The starting design is a three-helix minibinder of 63 residues, set against cofilin, an actin-binding protein, from the Fusarium oxysporum species complex. All structures and binding effects described here are computed, and none has been measured.

Target sequence: MASSITVSPDCSTAYTQLKDDKKYTYIIYRIVGKEIVTGETSEDGQWEDLQENLHKKGPAFAVYDFGESYGHKIAFISWTPGDTTARTKMIYGSVRDTVRHSLDNFSLHINAYDAGDIDKGGVLRLLD

Starting design: QFFENLNFEERRSFMRFLMKELGFSEEMIKNQFKEYESLGEEKMYKFGQELLKEYKEDYEKAQ

Predicted structure:
Amino acid sequence: MASSITVSPDCSTAYTQLKDDKKYTYIIYRIVGKEIVTGETSEDGQWEDLQENLHKKGPAFAVYDFGESYGHKIAFISWTPGDTTARTKMIYGSVRDTVRHSLDNFSLHINAYDAGDIDKGGVLRLLD
Amino acid sequence: QFFENLNFEERRSFMRFLMKELGFSEEMIKNQFKEYESLGEEKMYKFGQELLKEYKEDYEKAQ
Repeated sequence: MASSITVSPDCSTAYTQLKDDKKYTYIIYRIVGKEIVTGETSEDGQWEDLQENLHKKGPAFAVYDFGESYGHKIAFISWTPGDTTARTKMIYGSVRDTVRHSLDNFSLHINAYDAGDIDKGGVLRLLD
Repeated sequence: QFFENLNFEERRSFMRFLMKELGFSEEMIKNQFKEYESLGEEKMYKFGQELLKEYKEDYEKAQ
């Protein structure tokens, strides 16, 4: 099942726009059918806006650029909150490394299961 | 519950069976066990309980 899930070329295109062009502050990716696709992008969203999206919309991968103040360090987040089914956790977990490696150049990797795992203060401390 | 009475190796074997019945490949099953090795037996046990619940729900819907 997971070995047949592919990363849409759109995902790498969007990530390049975040990383190289500084067009986006964050991107959210989701598995739709047999494909990982770019779901949402934000040009000026803050960490709190990302948190709100993740809480409202459920399991996802995300990338977030902390901006110039943090040397444009980028986090990769794998979000499978506690109400995610075991099957969905398996699917997301099985493709996580493939997605992360296809995008590359992350300063921080967060495997997040609840609100505490994406608490802003906690995440900023991990950047040190 | 039946799952609670299994020893460590019996639980792993039963969880492997459940994952196969839910349609996952051997490779995905191996990766899932690898993911949970560092999380400890308790978290693996909770994951196994959720697998069993989902298997039972699918089986009942197929009846």

The binder lies across a target helix bearing Ala86, Arg87 and Met90. Binder residues Met19, Phe24, Gln32 and Phe47 gather around Met90, while Phe47, Glu50, Leu51 and Glu54 of the third helix cover Ala86. Charges pair up on either side: the binder's Glu54 and Asp58 with the target's Arg87, and the binder's Glu35 with the target's Arg96. Each new design makes one replacement in the baseline, the best design so far, which at first is this starting sequence.

Gln32Ile, in the binder's second helix, is expected to weaken the complex greatly. Glutamine rests against the target's Met90, but with isoleucine the binder cannot be placed reliably. A hydrophobic residue might seem a natural partner for methionine. Isoleucine, however, branches next to the backbone and may lack the reach and flexibility this position needs.

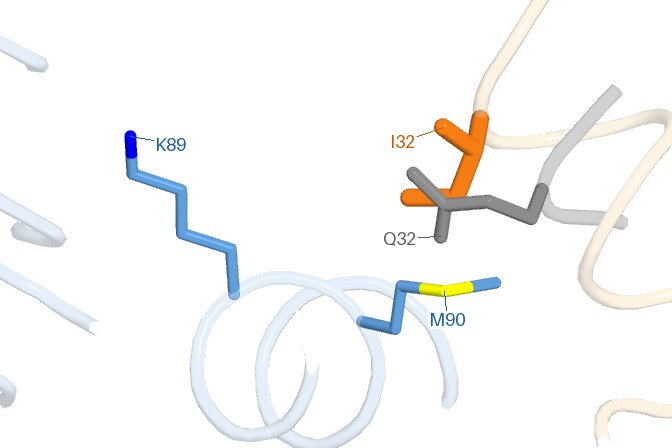
Gln32Ile near the target's Lys89 and Met90, with the old side chain in gray, the new one in orange and target residues in blue. In every panel, a dashed line is a polar contact in that particular model; the text goes by what most predictions agree on, which may be fewer bonds.

Relative to the baseline, Phe24Trp sharply lowers predicted affinity. Phe24 sits in the loop between the binder's first two helices and leans on the target's Arg87 and Met90. The tryptophan design has no well-defined binding mode, which suggests that there is too little room for the larger ring system.

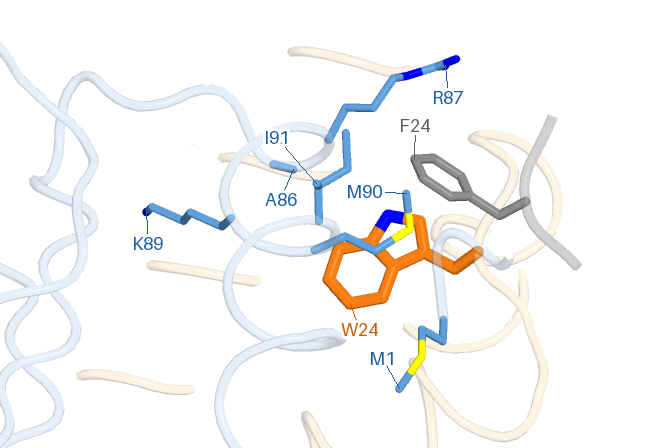
Phe24Trp with target residues Met1, Ala86, Arg87, Lys89, Met90 and Ile91.

If you make Glu54Gln in the third helix, computed binding drops steeply. The glutamate lies against the target's Thr85 and Ala86, hydrogen-bonds to the backbone of Ala86 and Arg87, and forms a salt bridge with Arg87. Glutamine has nearly the same shape but no charge, and its placement on the target is uncertain. The carboxylate probably matters because these residues begin a helix, where exposed backbone NH groups welcome a negative charge.

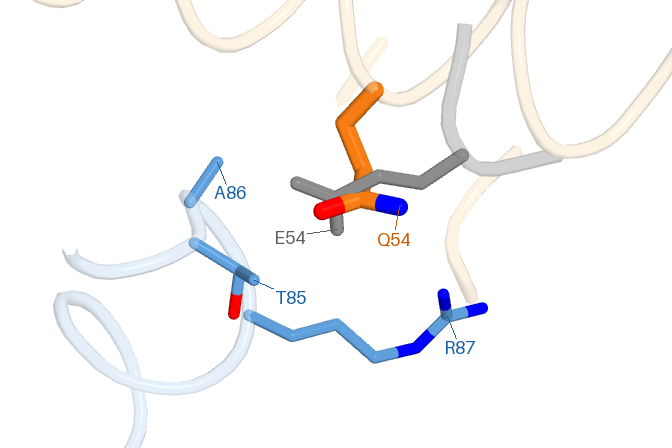
Glu54Gln beside the target's Thr85, Ala86 and Arg87.

The Glu54Met design is likewise predicted to be a much weaker binder than the baseline, and it yields no dependable complex. Methionine is long and flexible, but it cannot reproduce the salt bridge and is a poor hydrogen-bond acceptor. Filling the space is apparently not enough at this polar site.

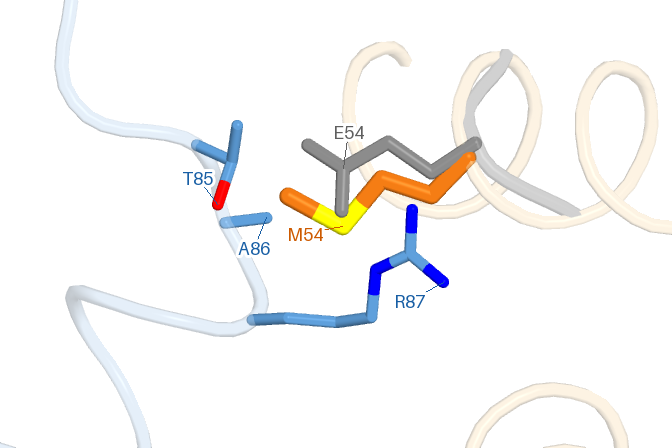
Glu54Met, laid onto the earlier design's pose, with the target's Thr85, Ala86 and Arg87.

The Met28Leu design should bind less tightly than the baseline. From the second helix, Met28 reaches the target's Met1, Ala2 and Ser94, whereas with leucine the binder's position is unresolved. Both residues are hydrophobic, so the difference may lie in shape: a slender, unbranched chain can adapt to an uneven surface more easily than a forked one.

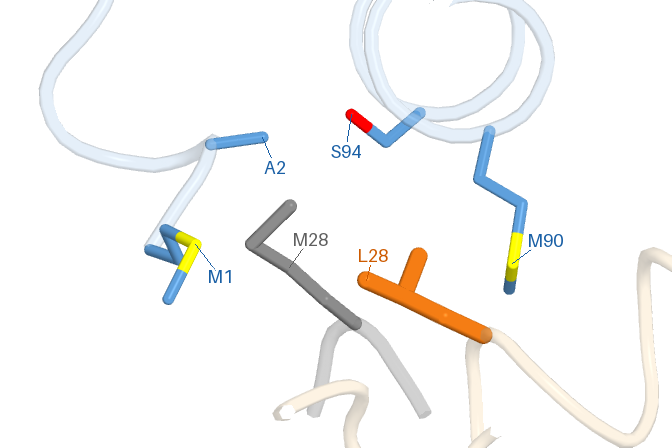
Met28Leu among the target's Met1, Ala2, Met90 and Ser94.

Glu50Val, in the third helix, is expected to weaken the complex. Glutamate touches the target's Ala86, and the valine design gives no trustworthy arrangement to compare with it. Valine is short, nonpolar and unfavorable in helices, and it may be a poor neighbor for the polar target loop just before Ala86.

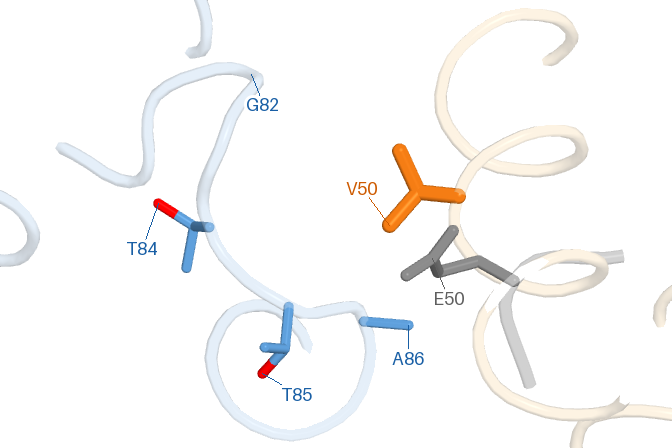
Glu50Val alongside the target's Gly82, Thr84, Thr85 and Ala86.

Measured against the baseline in the calculations, Phe24Ala raises predicted affinity. Alanine gives up the ring's contact with the target's Arg87 but still meets Met90, and the binder's Met28 shifts from the target's Ser94 to Ile91. Together with the tryptophan result, this suggests a crowded loop position where a small side chain lets neighboring residues settle more closely. The Ala24 design becomes the baseline.

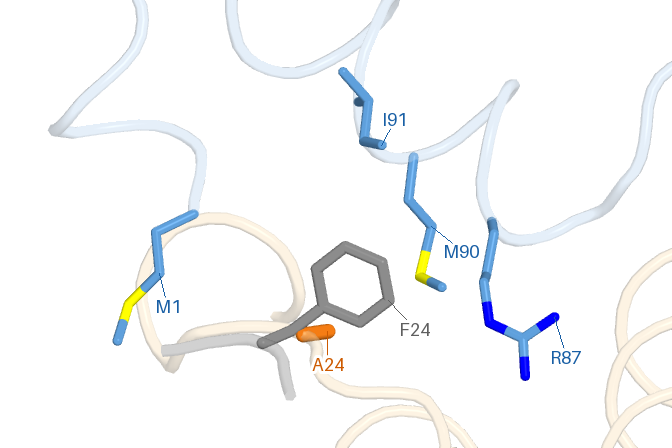
Phe24Ala with the target's Met1, Arg87, Met90 and Ile91.

If you make Leu22Gln at the end of the first helix, modelled binding falls a long way. Leucine lies along the target's Arg87 and also hydrogen-bonds to it through the binder's backbone. Glutamine could in principle keep that bond, yet no convincing complex emerges. The likely loss is the nonpolar side chain, which suits the hydrocarbon stem of arginine.

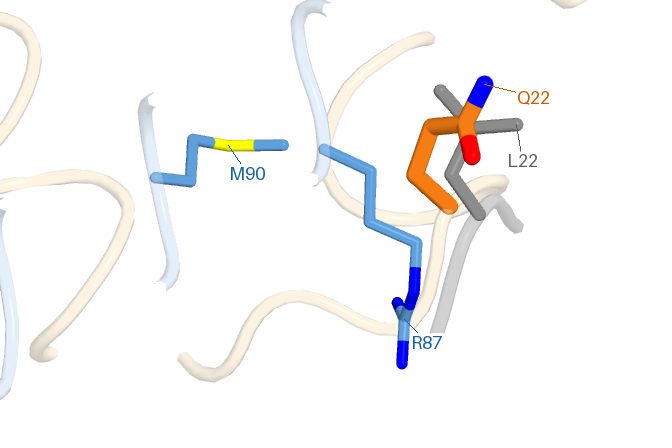
Leu22Gln near the target's Arg87 and Met90.

The Glu35His design is a weaker binder than the baseline, by prediction. In the second helix, Glu35 forms a salt bridge with the target's Arg96 and a hydrogen bond with Tyr113. Histidine hydrogen-bonds to both and adds contact with Asn111, but the salt bridge is gone. A largely neutral ring seems an inadequate substitute for a carboxylate opposite arginine.

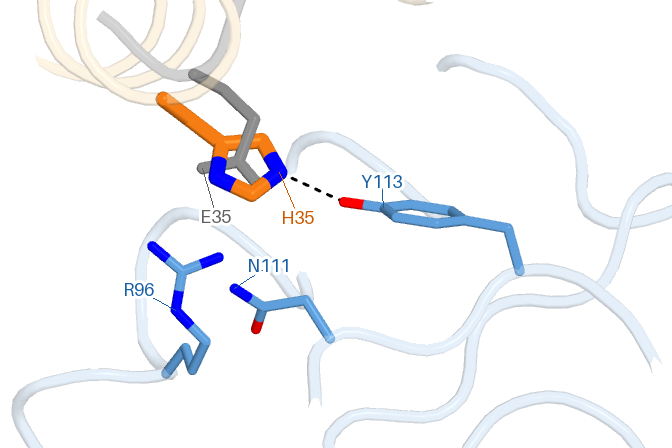
Glu35His facing the target's Arg96, Asn111 and Tyr113.

The Gln32Met design should hold the target more tightly than the baseline. Methionine keeps the contact with the target's Met90 and extends to Lys89, while the binder's Glu35 comes to rest against Tyr113. Unlike isoleucine, tried in an earlier background, methionine adds nonpolar surface while remaining long and unbranched, which plausibly lets it follow both target side chains. This replacement joins Ala24 in the baseline.

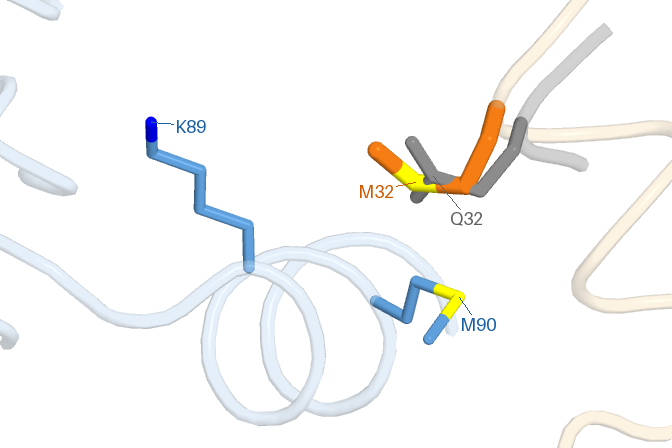
Gln32Met beside the target's Lys89 and Met90.

Gly23Tyr, in the binder's first connecting loop, is expected to weaken the complex severely. Glycine only grazes the target's Met1, and tyrosine finds no lasting partner. Elsewhere, the binder's Leu22 loses its backbone hydrogen bond to Arg87, and Met28 loses Met90 and Ile91, although Lys43 gains a salt bridge with the target's Asp117. Glycine permits backbone angles that other residues resist, so the replacement probably distorts the turn that positions its neighbors.

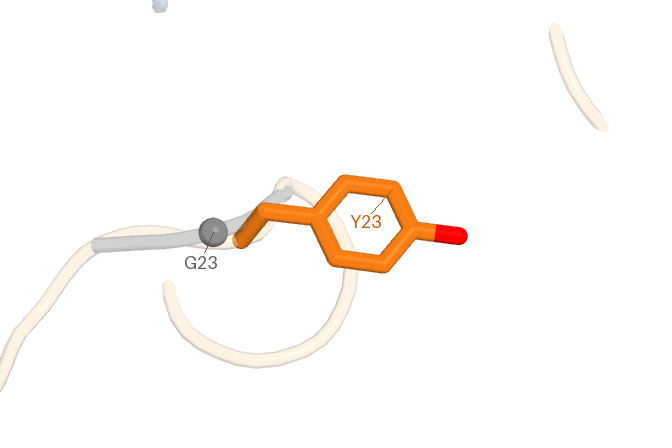
Gly23Tyr, with no target residue close enough to be drawn.

Arg16His keeps predicted affinity at about the baseline level. Neither residue at this first-helix position makes sustained contact with the target, which fits the lack of a clear effect. The baseline retains arginine.

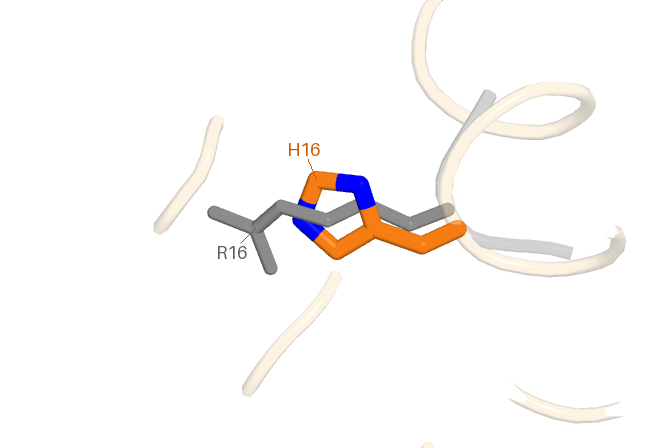
Arg16His, with no target residue near enough to appear.

If you make Glu50Gln, computed binding goes up. In the baseline, glutamate merely brushes the target's Ala86. Glutamine hydrogen-bonds to the backbone of Gly82 and Thr84, and also to Lys89. The binder's Tyr36 gains contact with Tyr113, while Phe47 loses Met90. An amide can donate hydrogen bonds as well as accept them, so it probably serves this target loop in a way that neither glutamate nor valine can. Gln50 is carried forward with Ala24 and Met32.

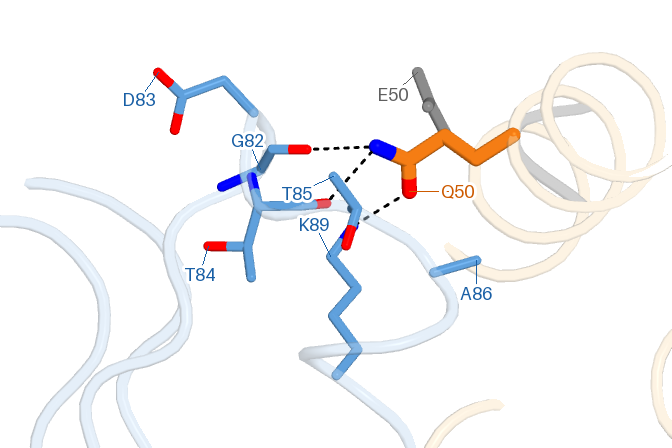
Glu50Gln with the target's Gly82, Asp83, Thr84, Thr85, Ala86 and Lys89.

The Leu22Phe design is predicted to be a weaker binder than the baseline. Like leucine, phenylalanine lies against the target's Arg87 and Met90. The binder's Glu54 regains a salt bridge with Arg87, but Ala24 loses touch with Met90. The ring may be bulky enough to push the adjacent loop away. Considered with the glutamine result, this points to a preference for a nonpolar side chain of moderate size.

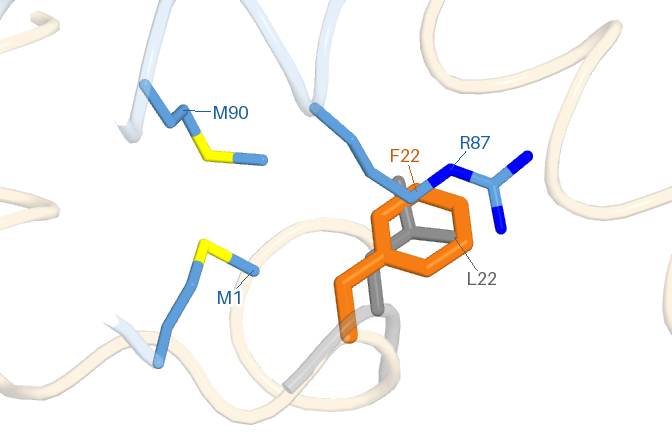
Leu22Phe near the target's Met1, Arg87 and Met90.

The Glu35Asp design should bind far less tightly than the baseline. Aspartate preserves the salt bridge with the target's Arg96 and the interactions with Tyr113, and it adds a hydrogen bond and close contact with Asn111. The binder's Lys43 also pairs with the target's Asp117. Yet both Leu22 and Met28 of the binder come away from Met90. One inference is that the shorter acid reaches its partners only by shifting the binder, at the expense of hydrophobic contact. With the histidine result, this suggests that position 35 needs both charge and length.

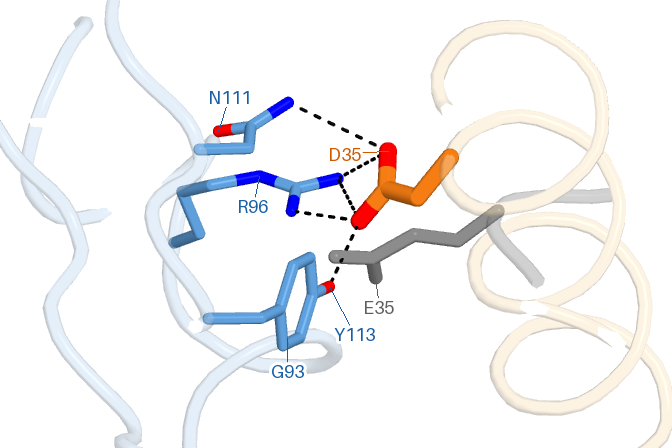
Glu35Asp with the target's Gly93, Arg96, Asn111 and Tyr113.

Ala24Asn is expected to weaken the complex. Asparagine still touches the target's Met90, but the binder's Leu22 loses Arg87 and Met90, and Met28 loses Met1. New contacts from the binder's Lys46 to Gly82 and from Phe47 to Met90 apparently do not compensate. Phenylalanine, tryptophan and asparagine are all larger than alanine, which supports the reading that this loop position has little space to spare.

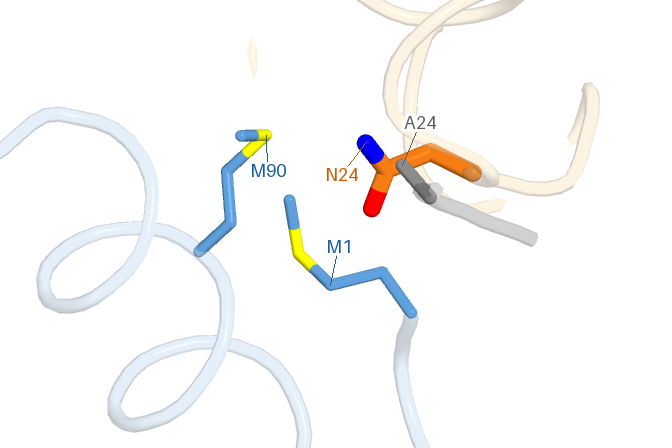
Ala24Asn near the target's Met1 and Met90.

Compared with the baseline, Glu54Trp lowers predicted affinity by a wide margin. Glutamate here still rests on the target's Thr85 and Ala86 and hydrogen-bonds to the backbone of Ala86 and Arg87. With tryptophan, no reliable binding mode is found. This baseline shows no salt bridge from Glu54, so capping the start of the target helix may be its main role, one that glutamine, methionine and tryptophan are all less suited to fill.

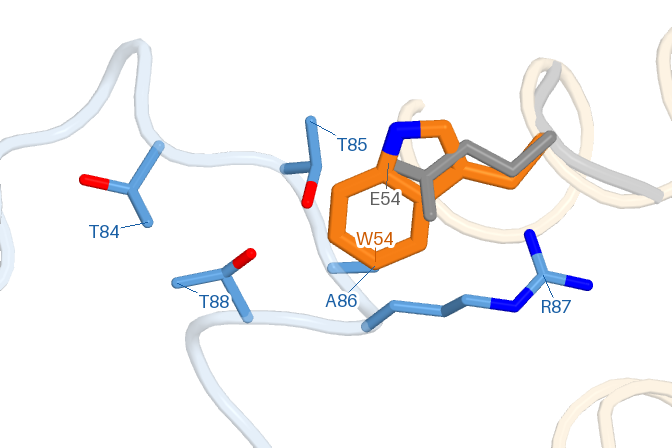
Glu54Trp, laid onto the earlier design's pose, with the target's Thr84, Thr85, Ala86, Arg87 and Thr88.

The best design overall combines Phe24Ala, Gln32Met and Glu50Gln. It is predicted to bind far better than the starting design, and its interface is modelled with confidence.

Final design: QFFENLNFEERRSFMRFLMKELGASEEMIKNMFKEYESLGEEKMYKFGQQLLKEYKEDYEKAQ

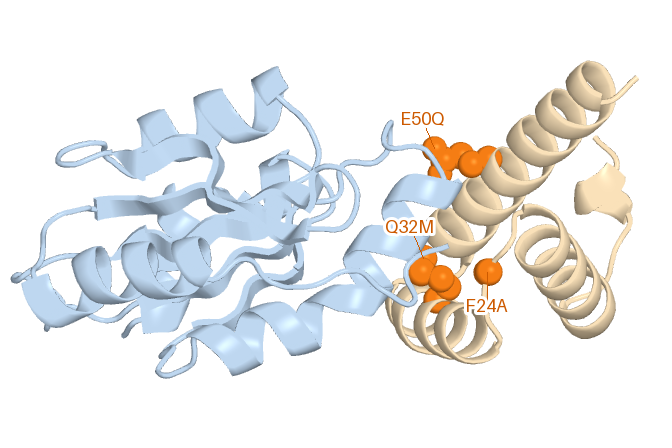
The whole final complex, with the target in pale blue, the binder in pale orange and the side chains that differ from the start as orange spheres.

The predictions favor a binder that surrounds the target's Met90 with nonpolar side chains of fitting shape. Met19, Leu22, Ala24, Met28 and Met32 do this in the final design, while Phe47 and Leu51 cover the target's Ala86. Positions 28 and 32 do best with flexible methionine, position 22 with leucine, and position 24 with little more than a methyl group. Glycine at 23 appears to maintain the turn between them.

Around this center, the favored polar groups are specific. Glu54 caps the target helix at Ala86 and Arg87, the amide of Gln50 engages the backbone of Gly82 and Thr84 along with Lys89, and Glu35 reaches Arg96 and Tyr113. Further binder contacts, not tested by replacement, complete the rim: Asp58 with Arg87, Asn31 with the Gly93 backbone, Tyr36 and Leu39 with Tyr113, and Lys43 with Tyr113 and Asp114.

The predictions argue against bulk at positions 22 to 24, a polar side chain at 22, branched residues at 28, 32 and 50, removing the charge at 35 or 54, and shortening the acid at 35. They also suggest that new contacts at the rim are a poor trade when they loosen the fit around the target's Met90 at the binder's Leu22 and Met28.